Mutating a nanobody against proteic killer suppression protein

The target was a bacterial proteic killer suppression protein, possibly a single domain of it. The site was a mostly helical surface, mixing charged and nonpolar side chains, together with neighbouring loops. All structures and binding effects described here were predicted computationally rather than measured.

Target sequence: MIKSFRDRRTAAIARGTPSRKLPRDIQRTALKKLRQLEAATNLDDLRIPPGNRLEALRGNREGQHSIRINSQWRICFRFHDGDAHDVEIVDYH

Starting nanobody: QLQLVESGGGLVQAGGSMRLSCAASRNIINYFMGWHRQAPGKQRELVAKINRSRTKYADSVKGRFTISRDNTKNTVYLQMNSLKVEDTAVYYCAALLVFSAELYWGQGTQVTVSS

The two are predicted to dock like this:
């Protein structure tokens, strides 16, 4: 279950509301990935489909994980007890 | 395409029990299944989910509600015990196809808890 978002644009996408602050062409895929994150009961649920490329992050994002929206954009989050926290759509140029 | 039909809703006294059923039009083994509810004037909220054998509940229903699935009947259940007036809502079955994240909803069943 998603318990918190890092920003308003991510929360809007999760509700199914378009955001002007994100590229139009990623928003449908981002919503699908957020639905997968909402449905997950543990991290292993997010390894399917493999295109999610579930990854534990390092450095300034230590303690976070990501799943990919596309080659550039990701959803970053903290995950524990079946809940996702600080959920954020992030540009990974 | 997946069709979902909820049944078992109705009127119940506070403290009572009720069991909801969600019949799916095809095999549900590749779906994450869940129950959501929407009270008047409120946003739809997650109540319970089941991913294979793993379950998760909203804090407001923990210890009172149980989600289960019967893959041989393509059916998901919500057993609701110790019902409260604040549980009054339309209850919706939801299915998320694991591979594509396609989301399907039932039409809902009304649950009304009277004091």
């Amino acid at each position: 279950m998603i318990k918190s978002f890092r920003d308003r644009r991510t929360a809007a996408i999760a509700r199914g509301t378009p955001s002007r602050k994100l590229p139009r062409d990623i928003q449908r895929t981002a919503l699908k990935k957020l639905r997968q994150l909402e449905a997950a009961t543990n991290l292993d649920d997010l390894r399917i489909p493999p295109g999610n490329r579930l990854e534990a992050l390092r450095g300034n994002r230590e303690g976070q994980h990501s799943i990919r929206i596309n080659s550039q954009w990701r959803i970053c989050f903290r995950f524990h007890d079946g809940d996702a926290h600080d959920v954020e759509i992030v540009d990974y140029h | 395409q997946l069709q979902l039909v909820e049944s078992g809703g109705g009127l119940v006294q506070a403290g009572g029990s009720m069991r909801l059923s969600c019949a799916a039009s095809r095999n549900i083994i590749n779906y994450f299944m869940g129950w959501h509810r929407q009270a008047p004037g409120k946003q739809r909220e997650l109540v319970a989910k089941i991913n294979r054998s793993r379950t998760k509940y909203a804090d407001s229903v923990k210890g009172r509600f149980t989600i289960s699935r019967d893959n041989t009947k393509n059916t998901v259940y919500l057993q609701m015990n110790s019902l409260k007036v604040e549980d009054t809502a339309v209850y919706y079955c939801a299915a998320l196809l694991v591979f594509s994240a396609e989301l399907y909803w039932g039409q809902g069943t009304q649950v009304t808890v009277s004091s």

Residues are numbered sequentially along each chain, not by an antibody scheme. All mutations were in the nanobody, and each mutant was made from and compared with the current lead, initially the starting design.

K56E changed a CDR2 lysine that formed a salt bridge with target D83, hydrogen-bonded to the D81 backbone and lay against G82. Predicted affinity decreased sharply, and no reliable binding mode emerged. A carboxylate was probably repelled by this acidic loop.

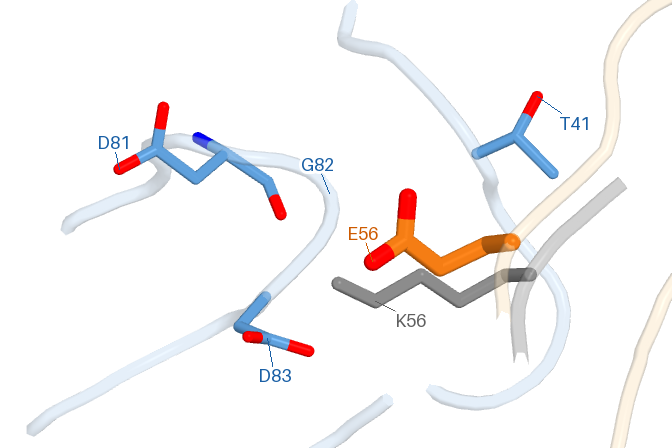
K56E beside target T41, D81, G82 and D83, with the old side chain gray, the new one orange and target residues blue. Throughout, dashed lines are the polar contacts of just the one model drawn; the text goes by what most predictions agree on, which may be fewer bonds.

N51I replaced a CDR2 asparagine that touched target T41 and hydrogen-bonded to D45 and the A39 backbone. The mutant scored below the current lead and could not be placed with confidence. Isoleucine's side chain cannot make those bonds and apparently offered nothing in exchange.

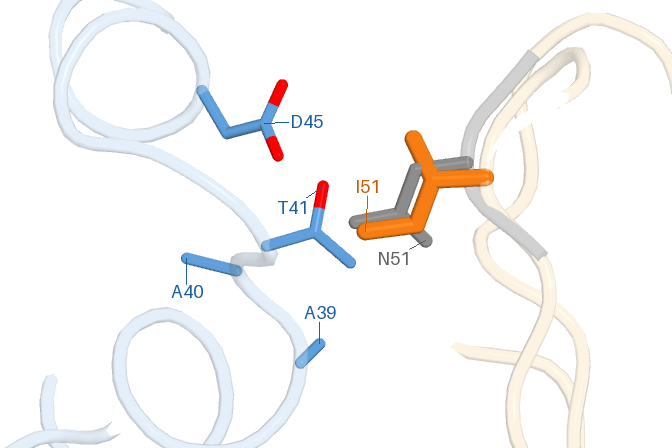
N51I with target A39, A40, T41 and D45.

In CDR3, L103D altered a leucine resting on target R35. The modelled interaction got much weaker, leaving the pose uncertain. Although aspartate can pair with arginine, the useful contact here may have been nonpolar packing along the arginine side chain.

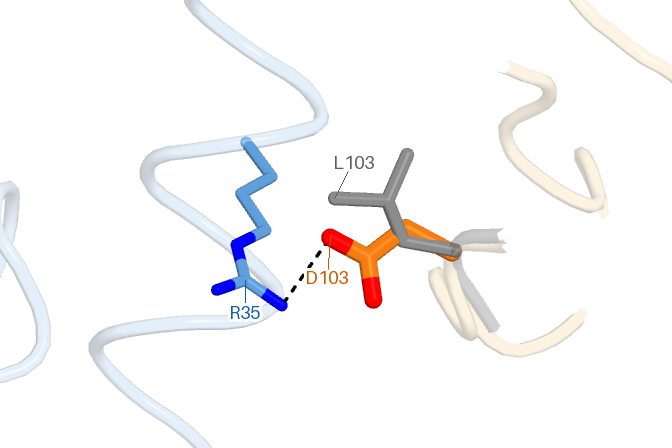
L103D next to target R35.

L97D put the same substitution at a CDR3 position with no persistent target contact. Predicted affinity increased, and this mutant became the current lead. The aspartate made no lasting contact either, so the contacts did not explain the gain; an effect on loop conformation is one possibility.

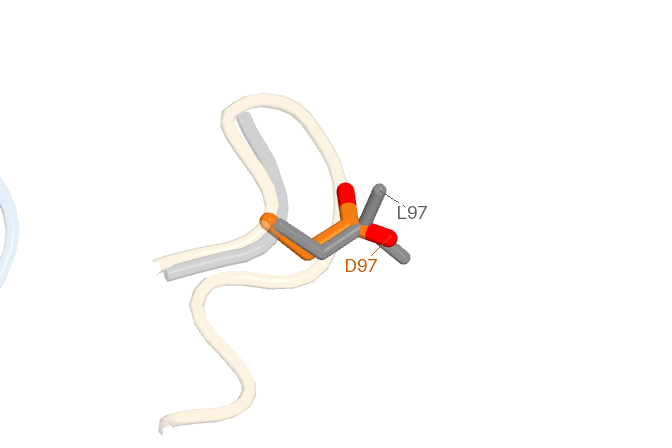
L97D, with no target residue near enough to be drawn.

F32Y and L96N came together. F32 in CDR1 lay against target A39 and D45, and L96 in CDR3 against target R35 and Q36. The pair underperformed badly in silico and gave no dependable pose. Both mutations added polarity at packing positions, a plausible cost, but their effects could not be separated.

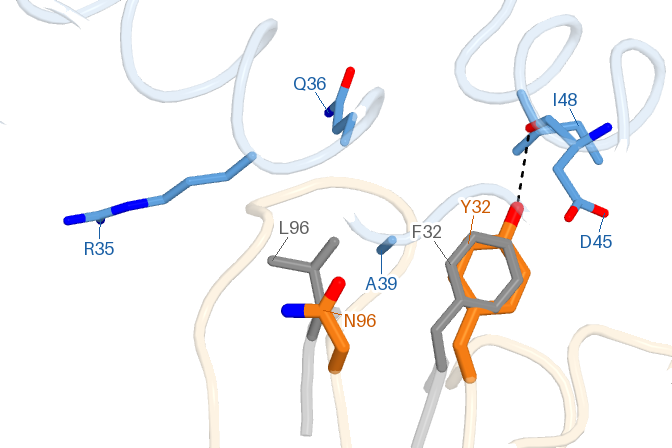
F32Y and L96N among target R35, Q36, A39, D45 and I48.

F32K changed that same phenylalanine, this time with V98Q, at a CDR3 valine that only grazed target Q36, I48 and P49. Predicted affinity was far lower, and the binding mode was unresolved. Burying a lysine near target A39 may have been costly despite the nearby D45, though the glutamine could also have contributed.

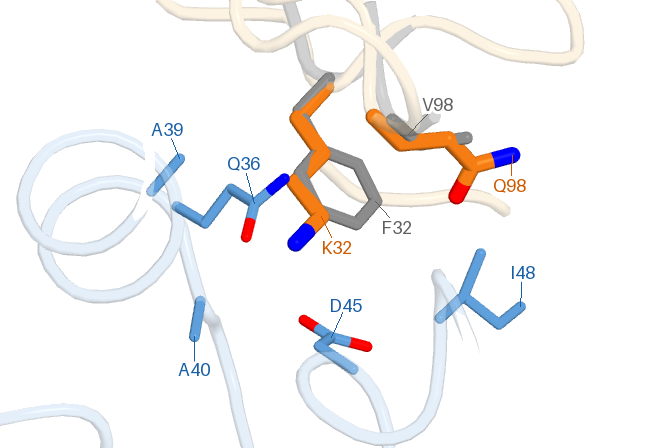
F32K and V98Q with target Q36, A39, A40, D45 and I48.

L96P changed only the leucine that leaned on target R35 and Q36. This mutant scored far below the current lead, without a trustworthy pose. Proline probably gave up the leucine's packing and may also have distorted the base of CDR3.

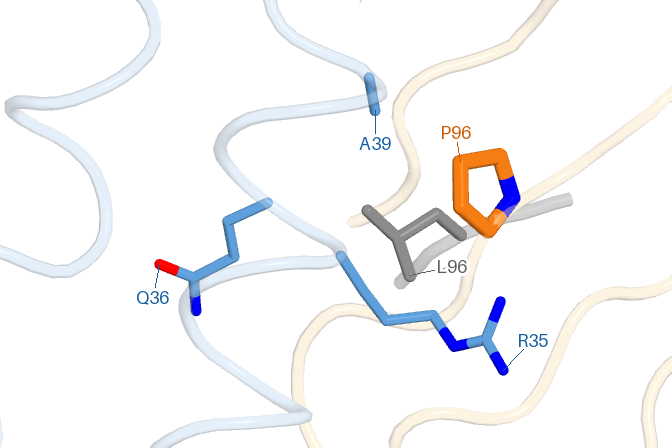
L96P near target R35, Q36 and A39.

R54S and A101Y replaced a CDR2 arginine touching target N42 and a CDR3 alanine touching target K32 and Q36. Predicted affinity decreased steeply, and the nanobody had no well-defined placement. Tyrosine may have been too large for the alanine's position, but losing the arginine could have mattered too.

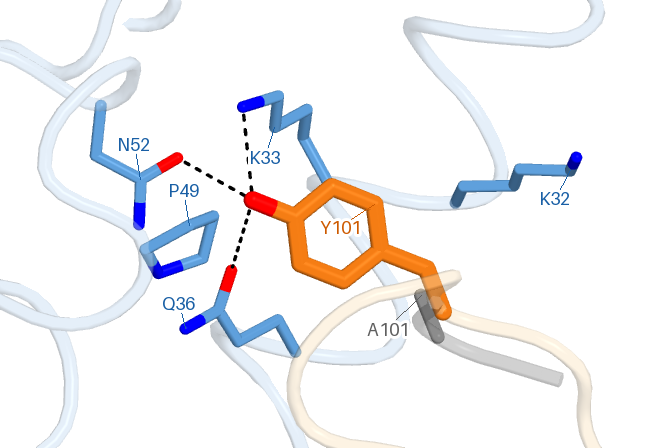
A101Y with target K32, K33, Q36, P49 and N52.

S100W enlarged a CDR3 serine that just brushed target K32. The modelled interaction got weaker. With no reliable pose and little contact to lose, the cause was unclear, though the indole might have disturbed the loop.

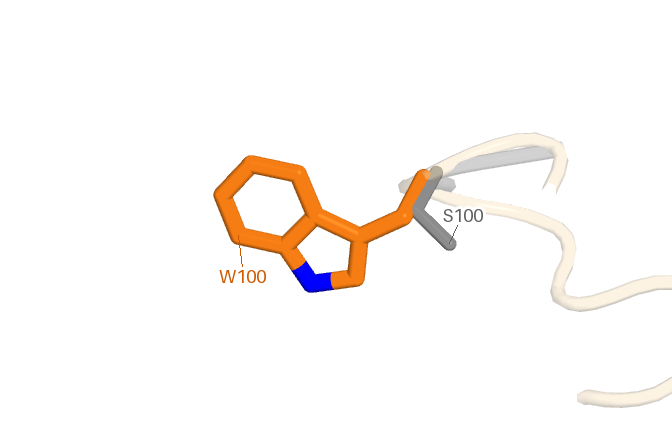
S100W, with no target residue within drawing distance.

K49W replaced a CDR2 lysine that hydrogen-bonded to the backbone of target E38, A39 and A40 and touched T41. It underperformed the current lead in silico. Tryptophan kept only packing against A39, and nanobody N51 lost its contacts with target A39 and T41. Elsewhere, nanobody K56 reached target M1, and nanobody D59 formed a salt bridge with target K3. These gains apparently did not make up for an ammonium group well suited to the carbonyls at the end of a helix.

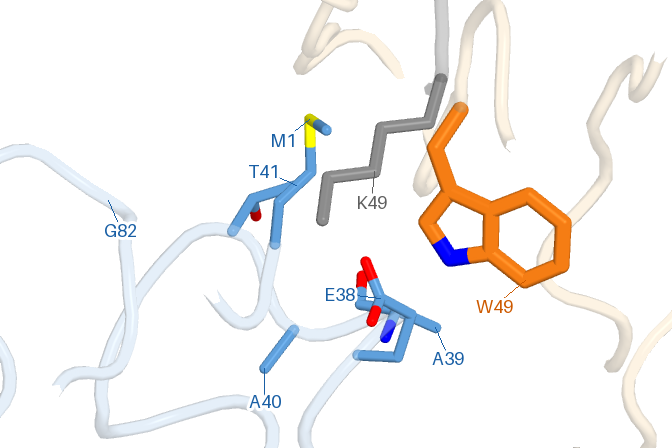
K49W with target M1, E38, A39, A40, T41 and G82.

A101W returned to the alanine against target K32 and Q36, now as a single mutation. Predicted affinity was much lower, and no convincing pose was found. Together with the earlier tyrosine mutant, this suggested little room for a large ring there.

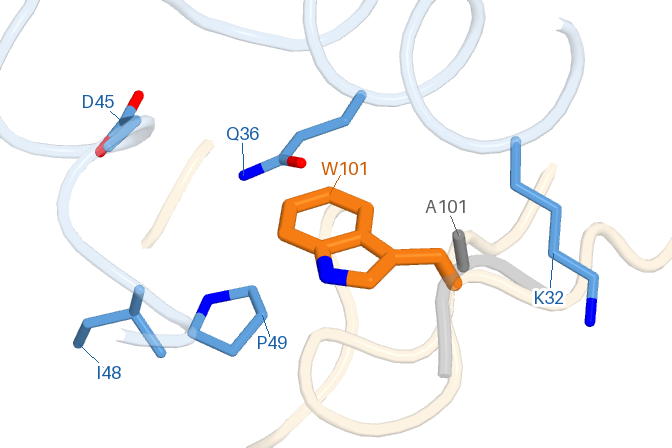
A101W with target K32, Q36, D45, I48 and P49.

R52L was combined with F99L. R52 in CDR2, paired with target D45 in the starting design, only skimmed target I48 in the current lead, while F99 in CDR3 sat against I48. The mutant scored below the current lead. L52 made no consistent contact and L99 only glanced off target Q36 and P49, although nanobody L96 gained packing with target A39. Lost aromatic cover of I48 was a plausible cause, but neither mutation was tested alone.

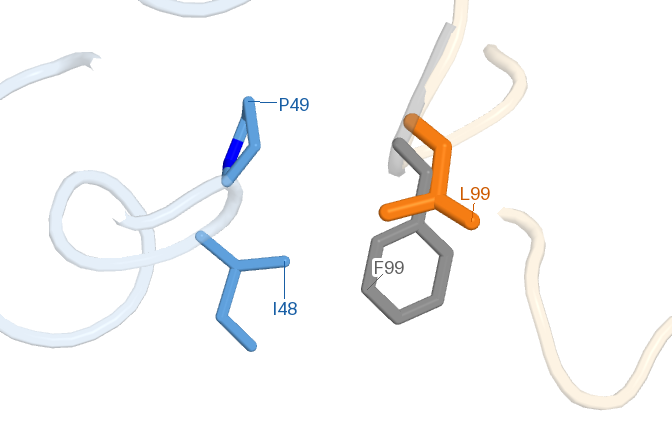
F99L beside target I48 and P49.

N51Y revisited the asparagine that contacted target A39, T41 and D45. The modelled interaction got stronger, and the mutation joined L97D in the current lead. Tyrosine lay against D45 without the old hydrogen bonds, while nanobody R54 gained a hydrogen bond to target T41 and a salt bridge with D45. The asparagine's bonds thus seemed replaceable, with the ring and the new arginine contacts supplying compensation that isoleucine presumably had not.

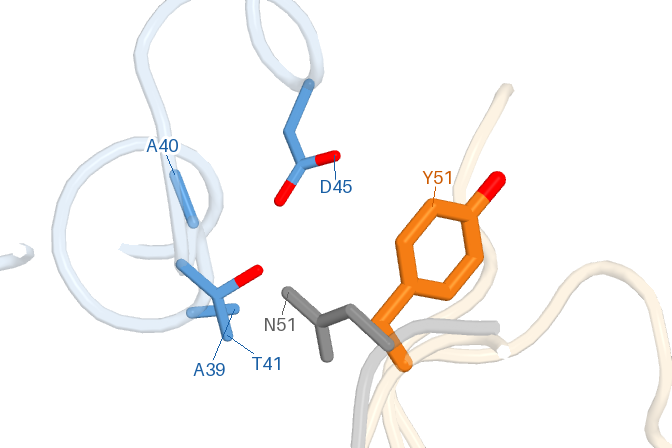
N51Y with target A39, A40, T41 and D45.

F32L swapped the ring against target A39 and D45 for an aliphatic side chain. A large decrease in predicted affinity followed, with no secure pose. Because leucine is also hydrophobic, phenylalanine's size or flat shape probably mattered.

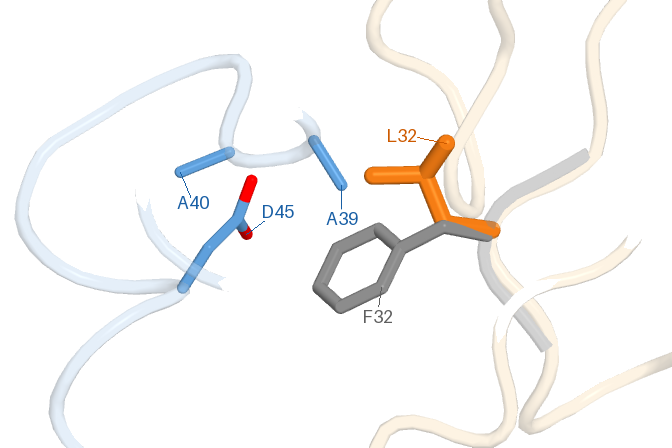
F32L laid onto the earlier design's pose, with target A39, A40 and D45.

L103Q put a neutral amide in place of the leucine on target R35. Predicted affinity was lower. Glutamine made only marginal contact with R35, consistent with the loss of nonpolar packing inferred for aspartate.

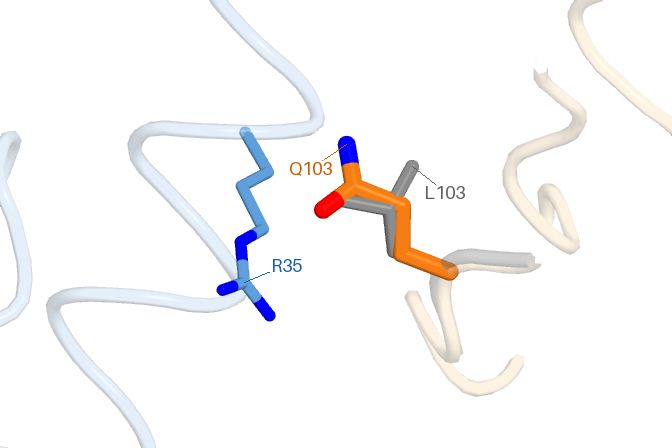
L103Q next to target R35.

V98F and L103T changed the valine, by then seated against target I48, and the same leucine on R35. The pair outperformed the current lead in silico, and both were kept. F98 spread across target Q36, A39, A40, D45 and I48, with a backbone hydrogen bond to Q36, whereas T103 scarcely reached R35. Nanobody Q43 gained contact with target R15, and nanobody K49 with target M1 and the G82 backbone. Meanwhile, nanobody K56 lost its hydrogen bond to the target D81 backbone, and nanobody A101 lost target Q36. The ring's broad packing may have outweighed the reduced contact at R35, but no mutant isolated either change.

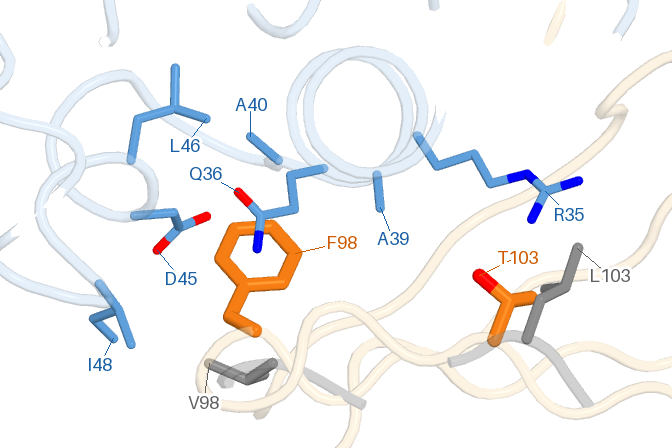
V98F and L103T with target R35, Q36, A39, A40, D45, L46 and I48.

That mutant, carrying N51Y, L97D, V98F and L103T, was the best overall. Its predicted affinity was far higher than the starting design's, and its interface was modelled with moderate confidence.

Final nanobody: QLQLVESGGGLVQAGGSMRLSCAASRNIINYFMGWHRQAPGKQRELVAKIYRSRTKYADSVKGRFTISRDNTKNTVYLQMNSLKVEDTAVYYCAALDFFSAETYWGQGTQVTVSS

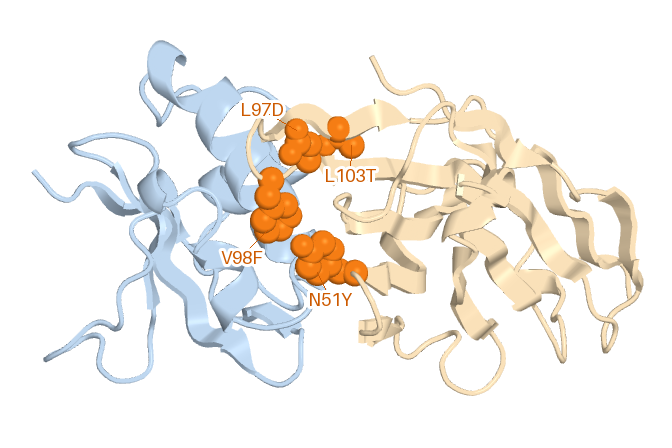
The final complex, with the target pale blue, the nanobody pale orange and side chains that differ from the start as orange spheres.

Against this target, the predictions favored aromatic packing flanked by complementary charges. Nanobody F32, F98 and F99 covered the target patch around A39, D45, I48 and P49, with nanobody L96 alongside on target R35 and Q36. Lysines were preferred at nanobody position 49, for the target backbone around E38 and A40, and at 56, for the acidic loop, where the final salt bridge was to D81. Further salt bridges joined nanobody R54, D59 and E102 to target D45, K3 and K32, respectively. Tyrosine at nanobody position 51 and aspartate at 97 were also favored, perhaps indirectly, since neither held a steady target contact in the final model.

On the nanobody side, the predictions argued against replacing F32 or L96, putting an acid at 56 or isoleucine at 51, and placing large rings at 49, 100 or 101. Polar side chains at 103 were disfavored as single mutations, and threonine was carried forward only in the company of F98.